Designing a minibinder against a PIN domain-containing protein

The target is a PIN domain-containing protein from unclassified Candidatus Micrarchaeota, or possibly one domain of it: MMALQRGGSVRLVVDANVFISAFLKDGMSRRIILDRRLELYAPEFLLQEYTKYSAELFVRSGLPREKALRLAVLLLSRIHFVTEGELIPYKEAAKHLTTDSKDEAYVACALAVGSDLWSRDRHLRQPRLRCWATEELAEKLFGNG

We start from this 67-residue minibinder: MFTKEELLEMAKKAKTQEDAITFIEMILKNWFNLSEEGKEFFKKDIIDRMSPKGKGAMGFLKKIAAL

Predicted starting complex, target first:
Amino acid sequence: MMALQRGGSVRLVVDANVFISAFLKDGMSRRIILDRRLELYAPEFLLQEYTKYSAELFVRSGLPREKALRLAVLLLSRIHFVTEGELIPYKEAAKHLTTDSKDEAYVACALAVGSDLWSRDRHLRQPRLRCWATEELAEKLFGNG
Amino acid sequence: MFTKEELLEMAKKAKTQEDAITFIEMILKNWFNLSEEGKEFFKKDIIDRMSPKGKGAMGFLKKIAAL
Repeated sequence: MMALQRGGSVRLVVDANVFISAFLKDGMSRRIILDRRLELYAPEFLLQEYTKYSAELFVRSGLPREKALRLAVLLLSRIHFVTEGELIPYKEAAKHLTTDSKDEAYVACALAVGSDLWSRDRHLRQPRLRCWATEELAEKLFGNG
Repeated sequence: MFTKEELLEMAKKAKTQEDAITFIEMILKNWFNLSEEGKEFFKKDIIDRMSPKGKGAMGFLKKIAAL
């Protein structure tokens, strides 16, 4: 059965600030990442950013190091990472959709996967690639519907 | 940058819980230098041991060091 539908799951690329928010605060970003109705993706750049700053993140969390690591692993385990090699064919298109080099990997990832973006960055909103703010996702997933 | 085999050797030298936490962070830092088989190997054990009911970083380290 081939259908015009995209399957049963919402596909989203998670940006670094959303991931950091989910790690630091038991709030809506964390709740959404843990919702298994979502298929979550990120470029390998996200994991690189996490490892670059994880010591600072652990301190900011106020959690003992082992608990901080358990939380990080839990959140990271929800994300399917897309390699740099897989992103290469989409990098030029991604450059045309954003002016910020930090965003290129996330846009390329969304193009490669065929997903929407999950980011608080309003600069990523545009007709070809849907970008969801956390509040919009929360309404869709947990609202009066 | 470290191969799977180099990481396994490092696990045999780690002794403390802080070493175990550092070892897991080092695996994550080197993640994309691992083969697909290496990624699947470490991913499964890290997720299992670091789950709420898992034995934590020392449990992971002890399993890896025994290989």

The site is largely helical. Target L69 and V73 offer a hydrophobic patch, bordered by the charged R65, E66 and R70, while a neighboring stretch presents E44, L47, Y50, T51 and S54. The binder meets this surface mainly through helices 2 and 3 and the loop that follows. Every structure here is computed, and every effect on binding is a prediction rather than a measurement.

Variant 1. We begin with E25→I + M50→Q + G54→D, and predicted affinity is far lower. Originally, binder E25 hydrogen-bonds to target Y50 and S54, M50 lies against target L69, R70 and V73, and G54 has a backbone hydrogen bond with target R70. The edited binder cannot be placed reliably, and we cannot separate the three effects.

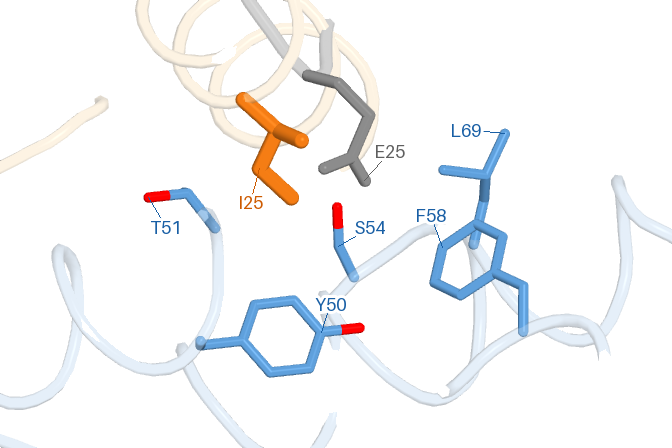
E25→I, with the old side chain in gray, the new one in orange, and target Y50, T51, S54, F58 and L69 in blue. Throughout, dashed lines are the polar contacts of just the one model drawn; only those that persist from model to model count as bonds in the text.

Variant 2. E18→R + S51→N greatly underperforms the starting design in silico. E18, on helix 2, had a salt bridge to target R65, and loop residue S51 had a backbone hydrogen bond with target R70. No dependable binding arrangement remains. Facing one arginine with another may cause repulsion, although the loop edit could also contribute.

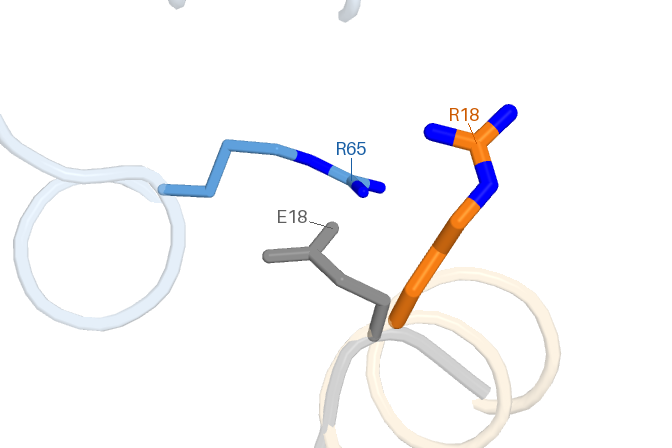
E18→R beside target R65, with the variant laid onto the earlier design's pose.

Variant 3. With Q17→E + I21→L + F32→K, all on helix 2, the modelled interaction gets weaker. Position 17 trades a hydrogen bond to target E66 for a salt bridge to R70. Where I21 touched target R65, E66 and L69, leucine keeps only L69, and K32 gives up the phenylalanine's packing. The binder shifts, gaining contacts with target E44 but losing others with L69 and S54, which may explain the decline.

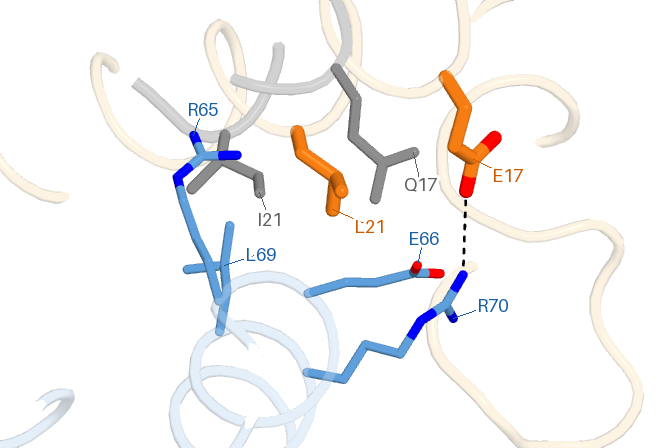
I21→L + Q17→E near target R65, E66, L69 and R70.

Variant 4. F32→S outperforms the starting design in silico. The phenylalanine rested against target E44, L47 and F81, whereas serine only grazes the surface. Meanwhile, binder W31 gains packing against target E44, and binder K39 forms a salt bridge with it. Both contacts also appeared with lysine at 32, so removing the ring plausibly opens access to this glutamate. We carry F32→S forward.

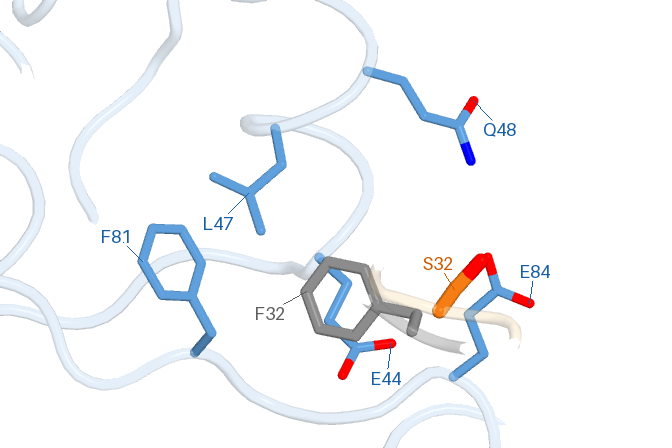
F32→S with target E44, L47, Q48, F81 and E84.

Variant 5. M50→Q gives much lower predicted affinity than the best design so far. From helix 3, methionine reached target L69, R70 and V73; with glutamine, no convincing complex emerges. The two are similar in size, so the likely problem is polarity: an amide gives up its water and finds little to hydrogen-bond with on a greasy patch.

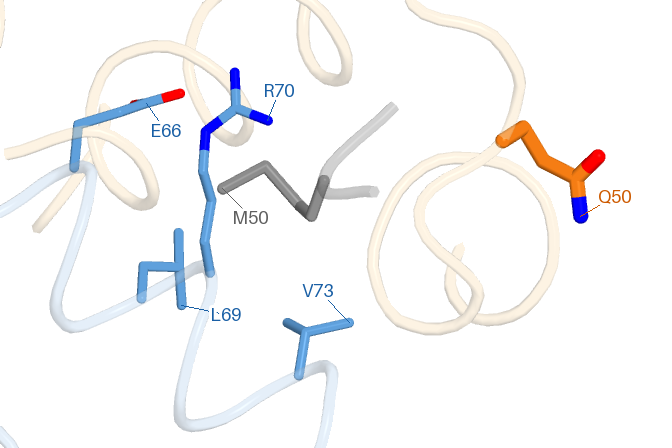
M50→Q near target E66, L69, R70 and V73, overlaid on the earlier pose.

Variant 6. E25→L + G38→A makes the modelled interaction much weaker. Leucine cannot reproduce the hydrogen bonds from binder E25 to target Y50 and S54, and the binder's placement becomes uncertain. G38 had no stable contact with the target, which points suspicion at position 25, though alanine might disturb the binder internally.

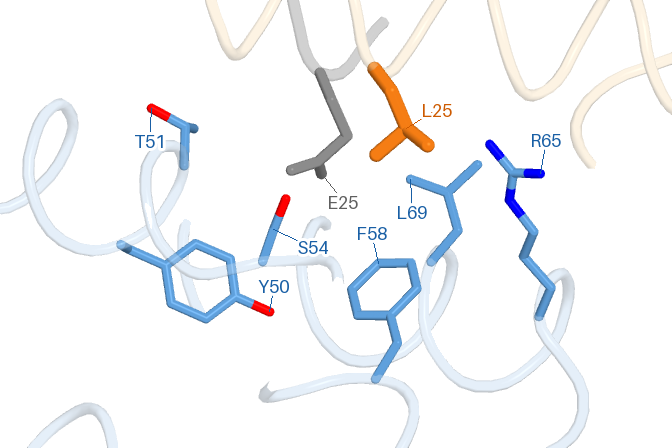
E25→L among target residues including Y50, S54 and L69.

Variant 7. For K44→D + L67→Q, predicted affinity is higher. Position 44 sits in helix 3 and position 67 ends the binder, and neither holds a lasting target contact before or after. Binder S32 now settles against target E44, but the contacts do not explain how the edits help. Both join the best design so far.

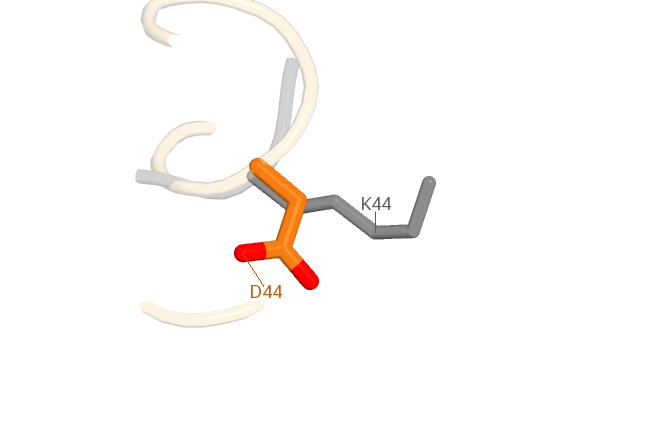
K44→D, with no target residue close enough to be drawn.

Variant 8. With L8→I + D19→E + T22→D, the modelled interaction gets stronger. On helix 2, T22 only brushed target R65, whereas aspartate forms a salt bridge with it. Binder E18 loses its packing against that arginine but keeps its own salt bridge. Positions 8 and 19 make no persistent target contact in either form. The added charge pairing is an appealing explanation, though this variant does not isolate it. We keep all three edits.

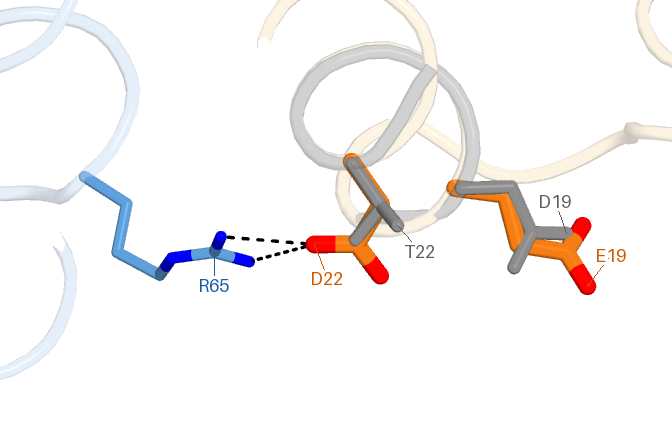
T22→D + D19→E, shown with target R65.

Variant 9. I24→V + E25→W + P52→I underperforms the best design so far by a wide margin in silico. Valine still meets target L69, and loop position 52 still skims target R70. Tryptophan spreads over target Y50, T51, S54, F58 and L69 and hydrogen-bonds to S54. However, the hydrogen bond to Y50 disappears, and binder I21 loses its contact with L69. Covering more surface need not raise predicted affinity.

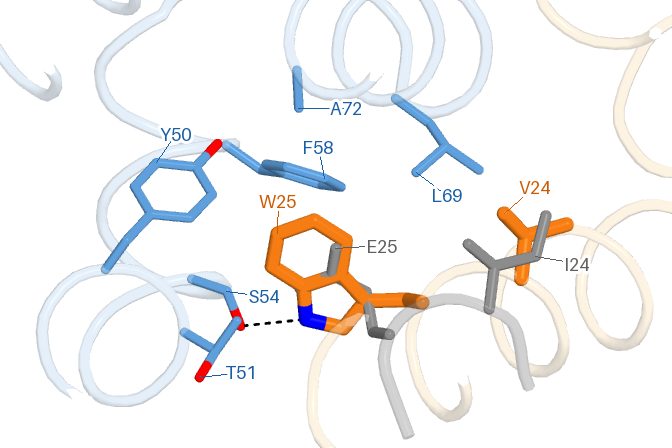
E25→W + I24→V with target Y50, T51, S54, F58, L69 and A72.

Variant 10. E18→K + L28→Y + K55→F lowers predicted affinity sharply. Binder L28 and K55 had only glancing target contacts, while E18 paired with target R65. The new complex is too uncertain to interpret. Charge reversal at 18 is a suspect, as in variant 2, but so are the added aromatic rings.

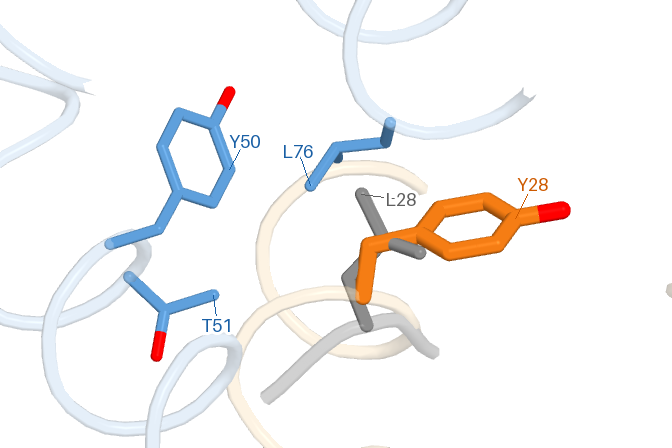
L28→Y near target Y50, T51 and L76, superimposed on the earlier pose.

Variant 11. Next comes I24→M + K29→Y, and the modelled interaction is far weaker. On helix 2, I24 leaned on target L69 and K29 on target T51. The replacements yield no trustworthy pose. Either new shape might fit poorly, and we cannot tell which.

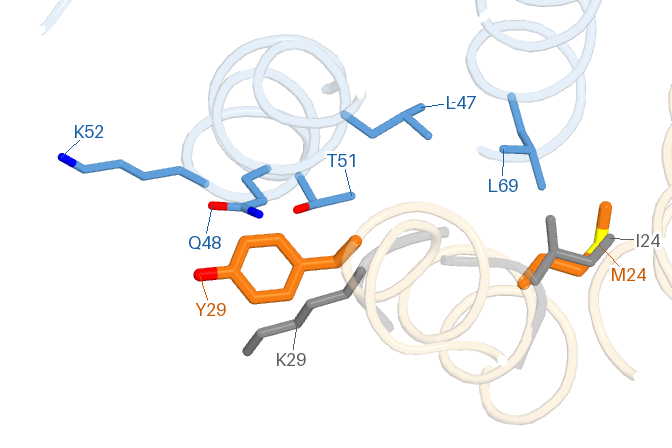
K29→Y + I24→M, laid onto the earlier pose, with target L47, Q48, T51, K52 and L69.

Variant 12. E25→H + K29→R underperforms in silico. Histidine keeps the hydrogen bond to target Y50 and adds packing against S54 and F58, but no longer hydrogen-bonds to S54. Arginine preserves the contact with target T51. Elsewhere, binder E18 regains packing against target R65, and binder I21 loses target E66. The missing hydrogen bond may account for part of the cost.

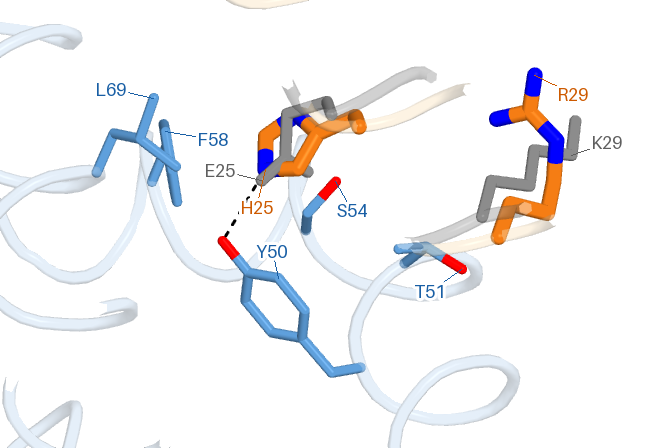
E25→H + K29→R facing target Y50, T51, S54, F58 and L69.

Variant 13. Predicted affinity is much lower with D22→Q. Aspartate formed a salt bridge with target R65, which the longer, neutral glutamine cannot do, and the binder finds no well-defined position. This single edit supports the idea that the charge pairing mattered in variant 8.

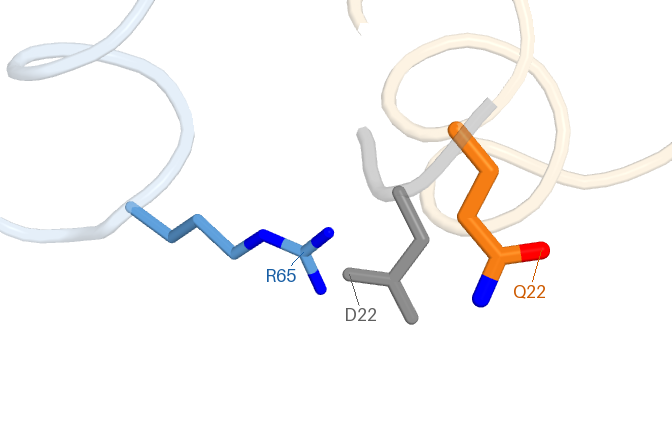
D22→Q next to target R65.

Variant 14. K29→V weakens the modelled interaction greatly. Lysine lay against target T51, and with valine there is no reliable complex to inspect. A short, branched side chain may fail to reach the target, and valine also suits a helix less well.

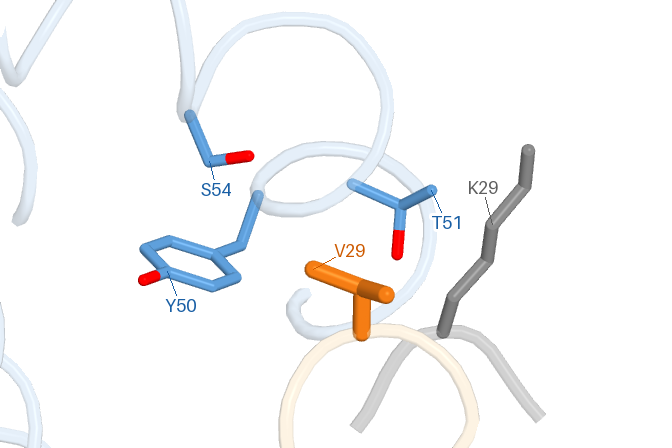
K29→V alongside target Y50, T51 and S54.

Variant 15. In silico, E18→W + W31→S underperforms heavily. The edits remove both an acid paired with target R65 and a ring resting on target E44 and L47, leaving the binding geometry unresolved. These sit at opposite ends of helix 2, and either loss could matter.

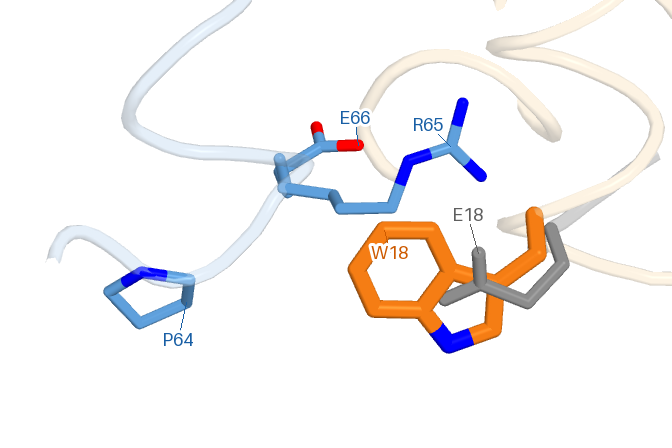
E18→W near target P64, R65 and E66, placed on the earlier pose.

Variant 16. E25→Y + S32→Y gives far lower predicted affinity. Binder E25 hydrogen-bonded to target Y50 and S54, and S32 sat against target E44. With two tyrosines, no credible pose is found. Crowding at either position is plausible, given the earlier results with rings at both.

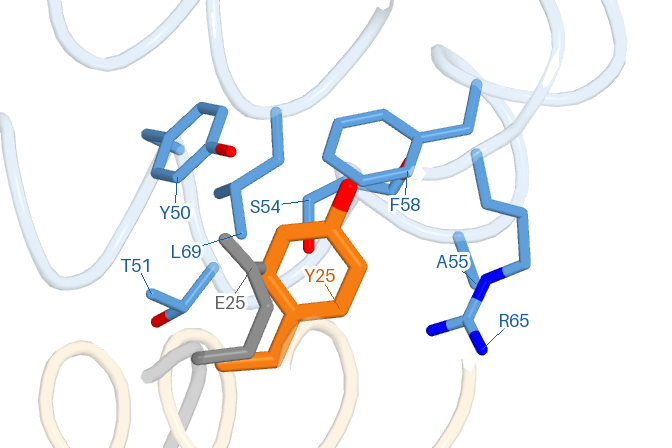
E25→Y, overlaid on the earlier pose, among target residues including Y50, S54, F58 and L69.

The overall best is variant 8, carrying L8→I + D19→E + T22→D + F32→S + K44→D + L67→Q. Its interface is confidently modelled, and its predicted affinity is far higher than the starting design's.

Here is its sequence: MFTKEELIEMAKKAKTQEEAIDFIEMILKNWSNLSEEGKEFFKDDIIDRMSPKGKGAMGFLKKIAAQ

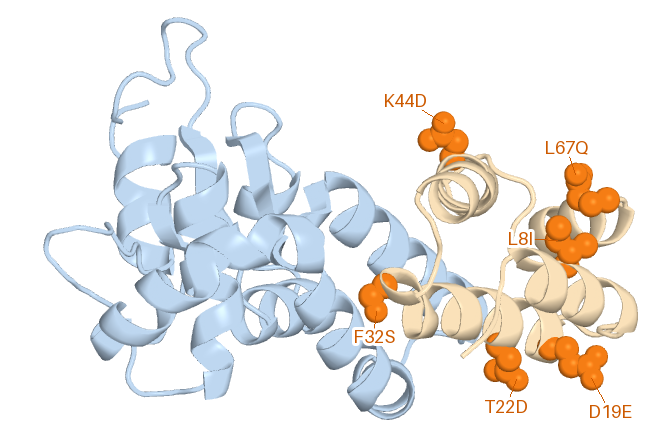
The whole final complex, with the target in pale blue, the binder in pale orange, and side chains that differ from the start as orange spheres.

So what does this target want? The predictions favor a hydrophobic center, with binder I21, I24, I46 and M50 covering target L69 and V73; the evidence is most direct for methionine at 50. They favor acids at binder 18 and 22 to meet target R65. At 25 they favor glutamate, which hydrogen-bonds to both target Y50 and S54, although every replacement there came with other edits. Further along, they favor a long lysine at 29 against target T51, and a small serine at 32, with binder W31 and K39 engaging target E44.

The same predictions argue against a polar amide at 50, glutamine at 22 and valine at 29. More tentatively, they warn against positive charge at 18, hydrophobic or aromatic side chains at 25, and a bulky ring at 32.